Student: Which surface of the target does this nanobody cover?

Tutor: A patch of helices and loops, with the neighbouring N-terminal stretch, on a LexA repressor DNA-binding domain-containing protein from Chloroflexota. All structures and binding outcomes here are computed predictions, not measurements.

Student: The target sequence is: MTTSMPRRMQPITRKVYIFVRDYIHDNRRSPTLREIGNACYISHTSVIRHLDKLEGMGWLEREPNMPRSMRLGDLAPDAD

The starting nanobody is: QVQLQESGGGLVEAGGSLRLSCLGSGLIISNYGMGWFRQAPGKEREFVASINASGDRTNYADSVKGRFTISRDNAKNTVYLQMSSLKPEDTAVYYCAGTFRSFEIVWGQGTQVTVSS

In silico complex, binder last:
């Protein structure tokens, strides 16, 4: 019998998520990709990759091709 | 440790129905959003459905809207996926998942769903 094991979101992906969550809370709108990259010290390409992971996990939702359209998804962890 | 165990998979003919269950152990999962994902051979794991902690908000992949329903019974520490109007392209291993304290992602072991034509 195989049991499930805990798996952590990669530290940098989690950092991106936390920044987006806190930014929305503090500013009542989502950040831009540039703002995320600057805050997390990662490239534009890396920001896109991590946002794709977060969307695929249901932690974030966004509208394609619409800036500042991010919101927390149903699977997003509670604030802590 | 927190564990998720899926059940209810099997072989079913196209047009049929199945109900998958995801039982949590080691933690009461009722305070967390939960989801179902699936992975067909040779493909990446993809989102199917999610439900928030209270159960009053759900989300579905476009490919399953109107055919699948996610629900939860917090008294039983269980999340369900009711699958109807099944198609061969729904064939996959289905996984339950949740995100808990410390941003831990827990995956179940998966349950095989095979839809024959």
């Amino acid at each position: 019998m195989t049991t499930s094991m805990p798996r952590r979101m990669q530290p940098i992906t989690r950092k991106v998520y936390i920044f987006v969550r806190d930014y929305i809370h503090d500013n009542r709108r989502s950040p831009t990709l540039r703002e995320i990259g600057n805050a997390c010290y990662i490239s534009h390409t890396s920001v896109i990759r991590h946002l794709d992971k977060l969307e695929g996990m249901g932690w974030l939702e966004r509208e394609p091709n619409m800036p500042r359209s991010m919101r927390l998804g149903d699977l997003a962890p509670d604030a802590d | 440790q927190v564990q998720l165990q899926e059940s209810g998979g099997g072989l079913v003919e196209a047009g049929g129905s199945l109900r998958l269950s995801c039982l949590g152990s080691g933690l009461i999962i009722s305070n967390y959003g939960m989801g179902w994902f699936r992975q067909a051979p040779g493909k990446e794991r993809e989102f199917v459905a999610s439900i928030n902690a209270s159960g009053d908000r759900t989300n579905y992949a476009d490919s399953v809207k109107g055919r699948f329903t996610i629900s939860r019974d917090n008294a039983k520490n269980t999340v369900y996926l009711q699958m109807s109007s099944l198609k061969p392209e729904d064939t996959a291993v289905y996984y339950c998942a949740g995100t808990f304290r410390s941003f831990e992602i827990v995956w179940g072991q998966g349950t095989q769903v095979t839809v024959s034509s």

Numbering runs sequentially along each chain, with no antibody scheme. Replacements are always in the binder, and each step is compared with the running best. True or false: S50N, I51F, N52R and T99V together would cost the binder some predicted binding.

Tutor: True, a great deal. Beforehand, binder S50 hydrogen-bonds to target D74 and T99 to target W59, while I51 and N52 only graze D74. Valine lacks threonine's hydroxyl, but the variant has no reliable pose, and no single replacement can be blamed.

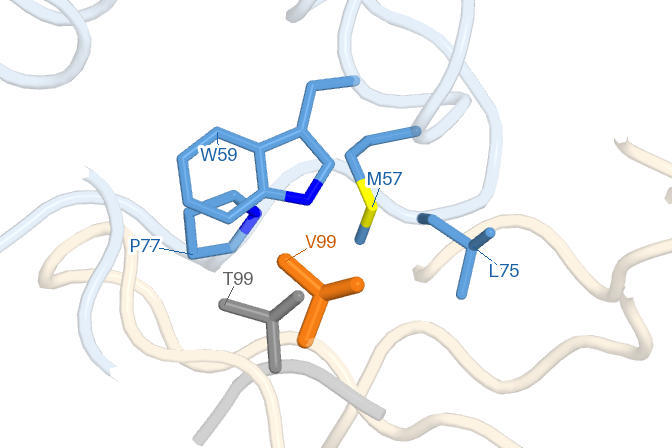
T99V laid onto the earlier pose near target M57, W59, L75 and P77, with the old side chain gray, the new one orange and target residues blue. In every panel, a dashed line is a polar contact in that particular model; the discussion ignores those that don't recur across predictions.

Student: Do N52R, N59H, R101Y and I105E make a better binder?

Tutor: No, a worse one is predicted, and its placement is uncertain. In the starting design, binder N59 hydrogen-bonds to target E61, and I105 lies against target M57 and W59. A charged glutamate may suit that greasy spot poorly, though it is not tested alone.

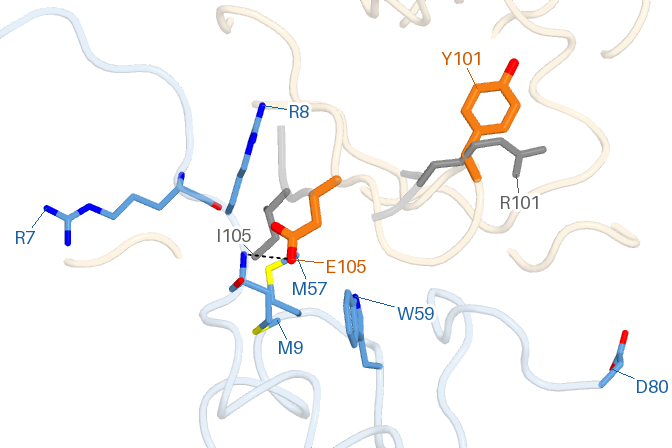
I105E and R101Y, with target R7, R8, M57, W59 and D80.

Student: Characterise the binding outcome of G35W, N59S and E104D.

Tutor: Severely impaired, by prediction, with no trustworthy pose. Binder G35 sits just by target L75, where tryptophan may not fit. The shorter serine and aspartate could also fall short of target E61 and R8, the partners of N59 and E104.

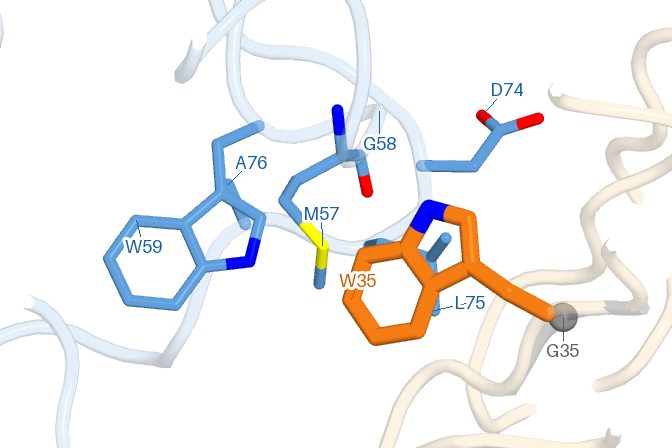
G35W overlaid on the earlier pose, near target M57, W59, D74 and L75.

Student: Verdict on E104Y?

Tutor: Detrimental, as modelled. Binder E104, in CDR3, rests against target R8 and forms a salt bridge with it. Tyrosine has no negative charge to offer, a plausible cause, although the new pose is too uncertain to confirm that.

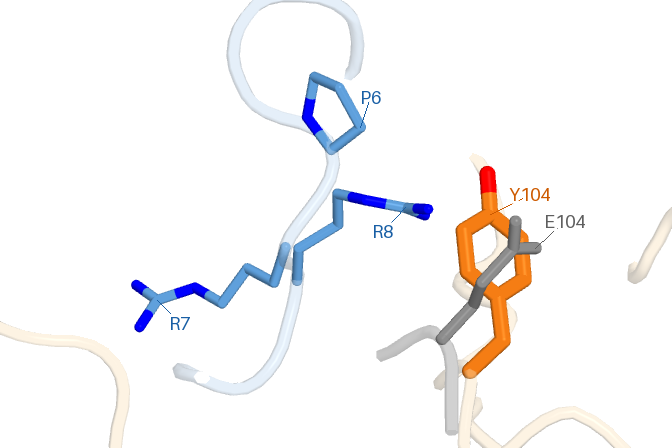
E104Y beside target P6, R7 and R8.

Student: Would N52S be a step backward?

Tutor: No, a predicted step forward, and it becomes the running best. At this CDR2 position, asparagine and serine both merely brush target D74, so the contacts don't explain the gain. Perhaps the smaller side chain fits the loop more easily.

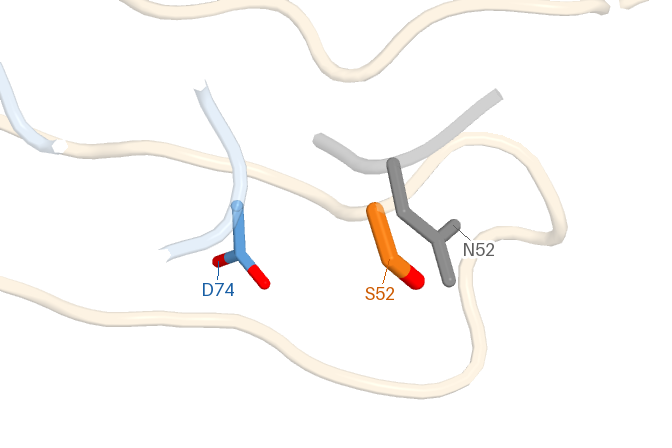
N52S beside target D74.

Student: True or false: S50G, F103D, E104R and I105N would weaken predicted binding.

Tutor: True, drastically, and no dependable pose emerges. Binder F103 nestles among target R14, Y17, I18, W59 and P77. Making it and I105 polar probably sacrifices hydrophobic packing. Meanwhile, arginine at 104 would face the like charge of target R8, and glycine at 50 has no hydroxyl for D74.

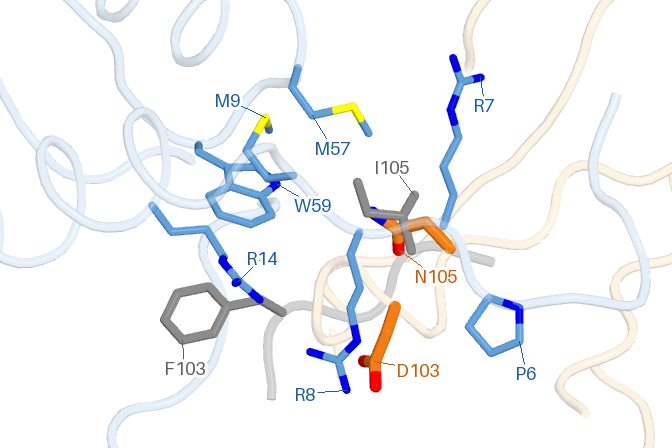
F103D and I105N overlaid on the earlier pose, near target R7, R8, R14, M57 and W59.

Student: Do F103M, E104W and I105E improve the binder?

Tutor: No, it is predicted to be far worse, with its position unresolved. Gone together are the aromatic ring at 103, the charge paired with target R8, and the isoleucine against target M57 and W59. Any of these could matter.

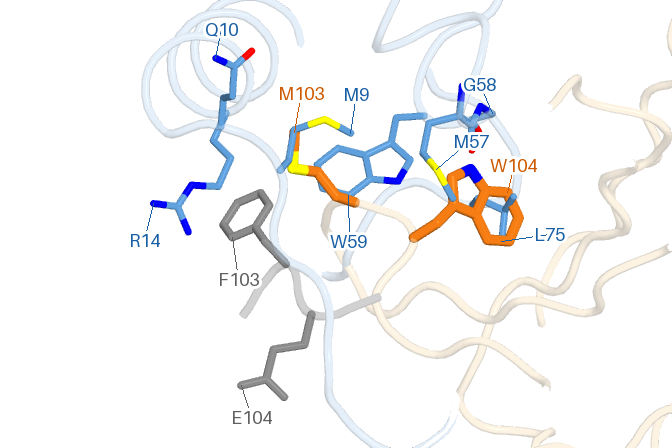
F103M and E104W overlaid on the earlier pose, near target M9, R14, M57 and W59.

Student: How would you characterise G35D, I51V and A97G?

Tutor: Greatly impaired binding is expected. The original residues make only glancing contact, G35 and A97 with target L75 and I51 with D74, and the variant cannot be placed reliably. Aspartate might be unwelcome next to a leucine, or the nanobody's own packing might suffer.

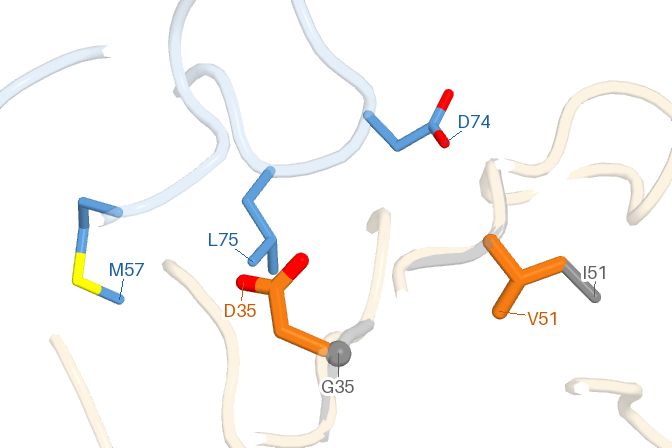
G35D and I51V overlaid on the earlier pose, near target M57, D74 and L75.

Student: What is the verdict on T99W?

Tutor: Detrimental in the prediction. Binder T99 hydrogen-bonds to target W59 and the L75 backbone, and presses on W59 and P77. Tryptophan instead bonds to the M57 backbone and leans on M57 and L75. The binder shifts, gaining contacts with target M5 and G56, while its framework F37 loses M57 and L75. The large ring seems to displace a better arrangement.

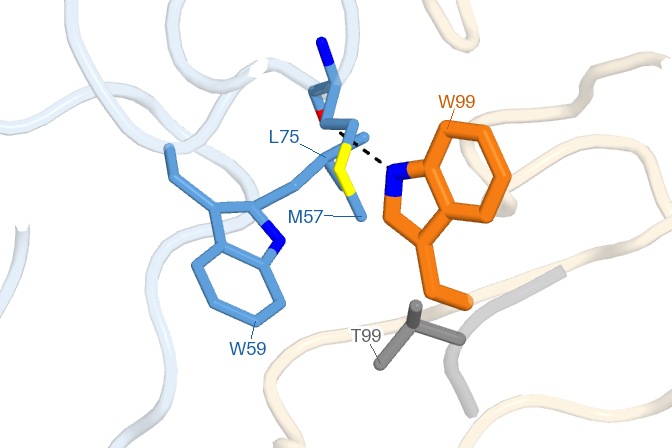
T99W with the old binder laid onto the new pose, near target M57, W59 and L75.

Student: Would N31P, A53P, R101S and I105M set the binder back?

Tutor: No, predicted binding advances, and this is the new running best. Neither proline touches the target steadily, and S101 just reaches target A79. M105 keeps target W59 but gives up isoleucine's contacts with R7 and M57. The backbone of binder I51 gains a hydrogen bond to D74, while T99 loses its bond to W59. Proline may stiffen the loops, but the credit belongs to the set.

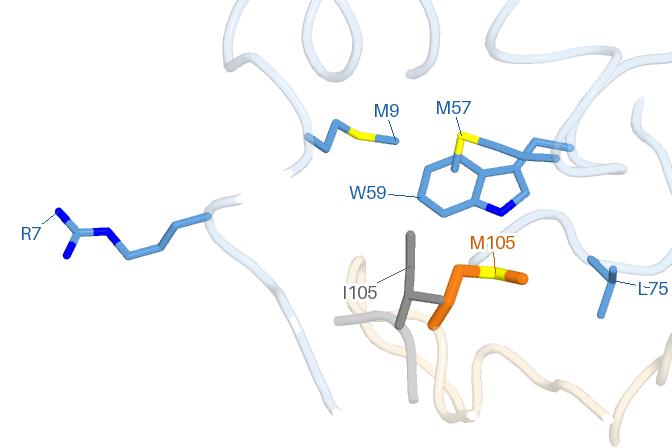
I105M near target R7, M9, M57, W59 and L75.

Student: True or false: going back with M105I would cost predicted binding.

Tutor: True, some is lost. Isoleucine recovers the backbone hydrogen bond with target R7 and the packing on R7 and M57, and binder W107 also meets M57. However, the bond from binder I51 to target D74 disappears. Methionine is favored in this background, so added local contacts need not improve the whole interface.

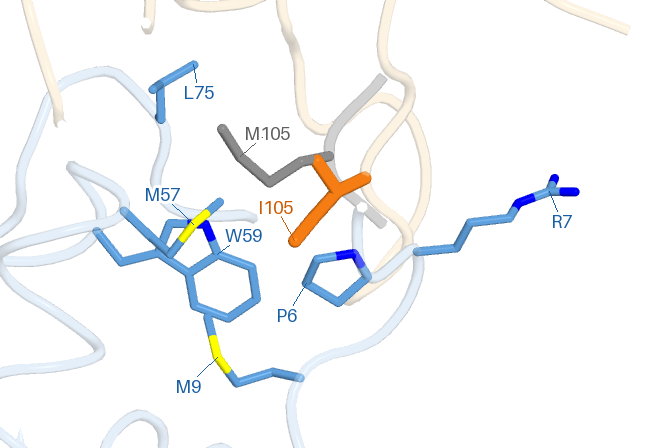
M105I near target P6, R7, M57 and W59.

Student: Does G33E make this a better binder?

Tutor: No, a much worse one by prediction, with no credible pose. Binder G33, in CDR1, lies at the edge of target D74 and L75. Glutamate would bring bulk and a negative charge near that aspartate, so crowding or repulsion is a reasonable guess.

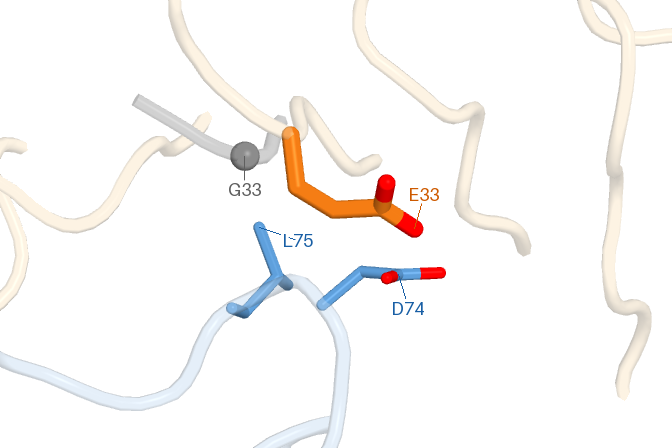
G33E beside target D74 and L75.

Student: Characterise the outcome of S52Y, N59H and S102M.

Tutor: Strongly impaired binding, as computed. Locally it looks attractive: H59 adds a hydrogen bond to target E61, and M102 settles on target Y17 and P77, where serine hardly touched anything. Y52 still only skims D74. Elsewhere, binder F47 loses target G58 and I51 loses its bond to D74, but the contacts don't clearly account for so large a drop.

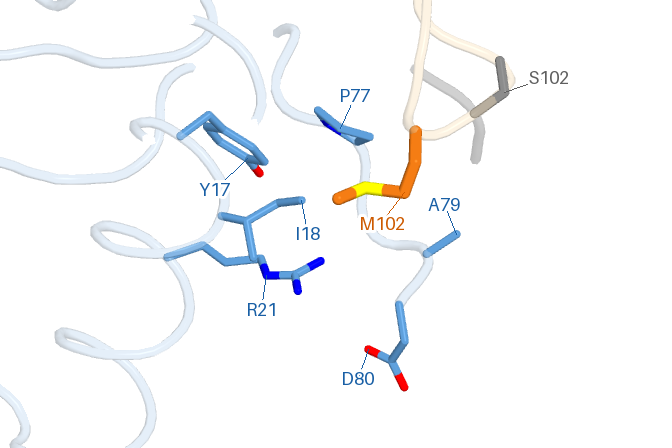
S102M near target Y17, I18, R21, P77 and A79.

Student: Your verdict on I28S, S52N, S101F and S102D?

Tutor: Predicted to be detrimental. Position 28 stays clear of the target, F101 loses serine's faint touch on target A79, and D102 scarcely reaches target R14. Binder W107 gains target M5. Restoring N52 undoes an earlier gain and may contribute, though its contact with D74 stays marginal.

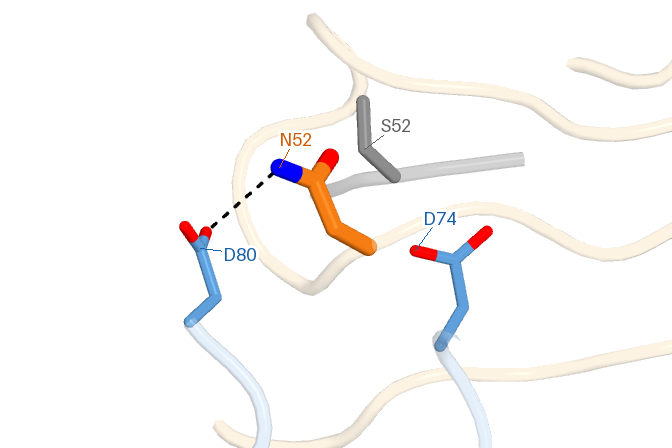
S52N with target D74 and D80.

Student: Would F100L, S101R and M105I be a step backward?

Tutor: No, a step forward in the model, giving a new running best. L100 lightly touches target P77, R101 forms a salt bridge with target D80, and I105 regains R7 and M57. The pose shifts: binder I51 lets go of D74, while framework Q39 and R45 hydrogen-bond to target S4, and R45 rests on M5. Since M105I alone was unfavorable, its companions appear to make the difference.

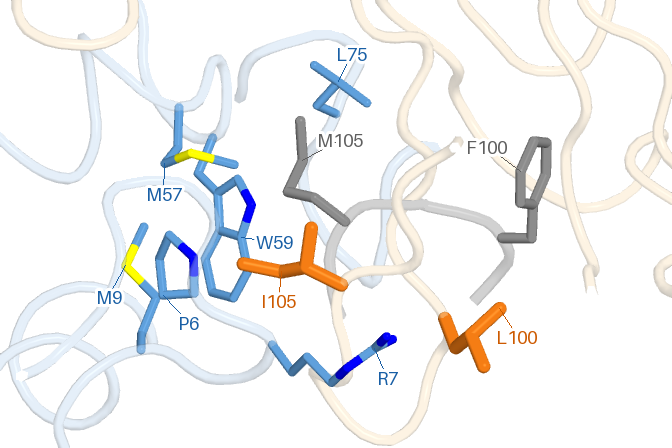
M105I and F100L, with target P6, R7, M57, W59 and L75.

Student: True or false: I28L, S52N and L100F would reduce predicted binding.

Tutor: True, sharply. L28 makes no lasting contact, N52 remains at the fringe of target D74, and F100 loses leucine's touch on P77. The clearer losses are indirect: binder R101 parts from target D80, P53 from A79, and Q39 from S4. Residues with little contact may help position those that have more.

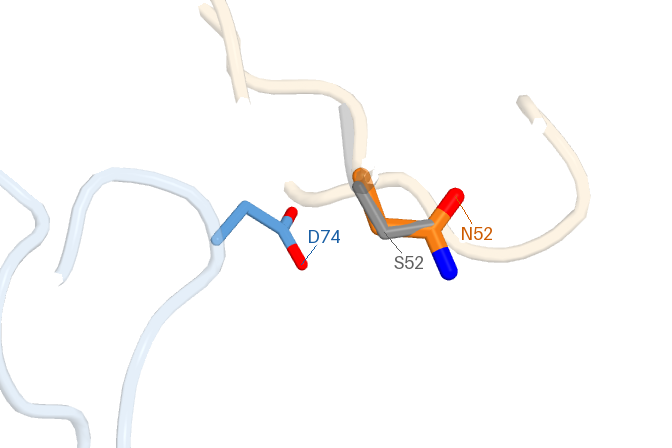
S52N next to target D74.

Student: Do G35H, T99S and F103W give a better binder?

Tutor: No, a far worse one is expected, without a convincing pose. Histidine adds bulk by target L75, serine drops a methyl group near W59 and P77, and tryptophan may overfill the site F103 occupies by Y17 and I18. These effects can't be separated.

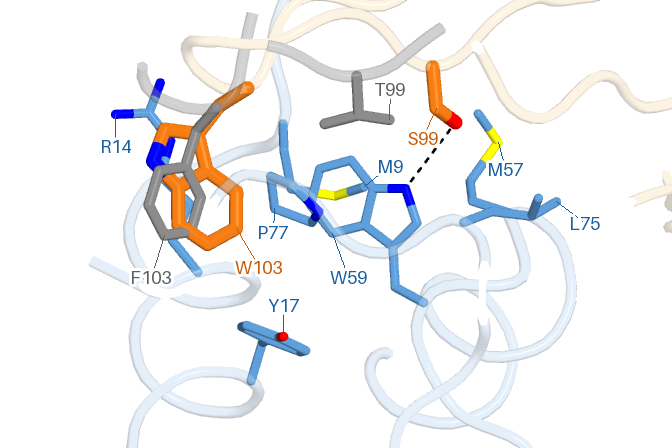
F103W and T99S near target R14, Y17, W59, L75 and P77.

Student: Characterise S50I, I51V, R57V and R101Y.

Tutor: Heavily impaired predicted binding, with the placement in doubt. The set removes binder S50's hydrogen bond and R57's salt bridge to target D74, along with R101's salt bridge to D80. That would likely leave both acidic residues short of partners.

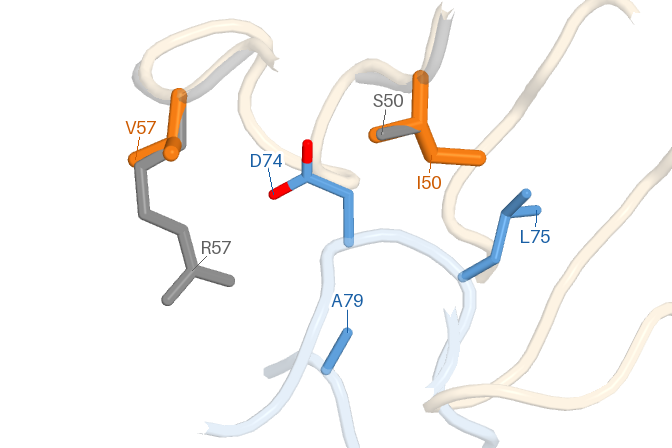
S50I and R57V overlaid on the earlier pose, near target D74, L75 and A79.

Student: And the verdict on S50N?

Tutor: Highly detrimental, the model predicts. Binder S50 hydrogen-bonds to target D74 and sits against D74 and L75, whereas asparagine keeps only L75. The bonds from binder Q39 and R45 to target S4 also vanish. Being polar is apparently not enough, and serine's size and reach seem to matter.

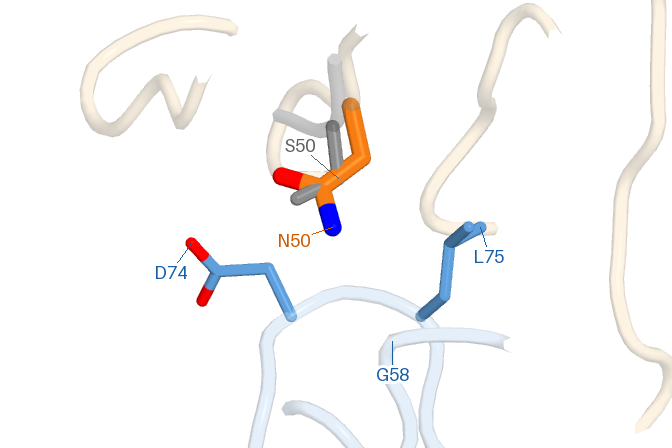
S50N near target G58, D74 and L75.

Student: Which design is best overall?

Tutor: The one produced by F100L, S101R and M105I, with this sequence: QVQLQESGGGLVEAGGSLRLSCLGSGLIISPYGMGWFRQAPGKEREFVASISPSGDRTNYADSVKGRFTISRDNAKNTVYLQMSSLKPEDTAVYYCAGTLRSFEIVWGQGTQVTVSS

Its predicted binding is far better than the start's, and its modelled interface is confident. The net replacements are N31P, N52S, A53P and F100L, since positions 101 and 105 return to their starting residues.

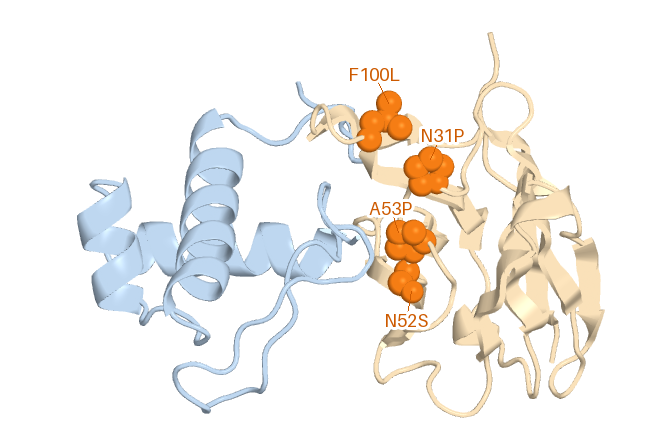
The final complex, with the target pale blue, the binder pale orange and side chains that differ from the start as orange spheres.

Student: So what does this target want from a binder?

Tutor: The predictions favor hydrophobic cover for target M57, W59, L75 and P77, supplied by binder F37, F103, I105 and W107, with a compact, hydrogen-bonding threonine at 99. Methionine can also serve at 105, depending on its neighbours. For target D74 they favor serine at 50 and arginine at 57, with a small serine nearby at 52, and for D80, arginine at 101. Framework Q39, R45, Y95 and W107 hold the target's N-terminal stretch.

They argue against glutamate at 33, asparagine at 50, tryptophan at 99 and tyrosine in place of E104, although E104's early salt bridge is not among the final contacts. Less certainly, because the evidence comes from combined replacements, they favor keeping G35 and F103 and avoiding polar or charged side chains at 105.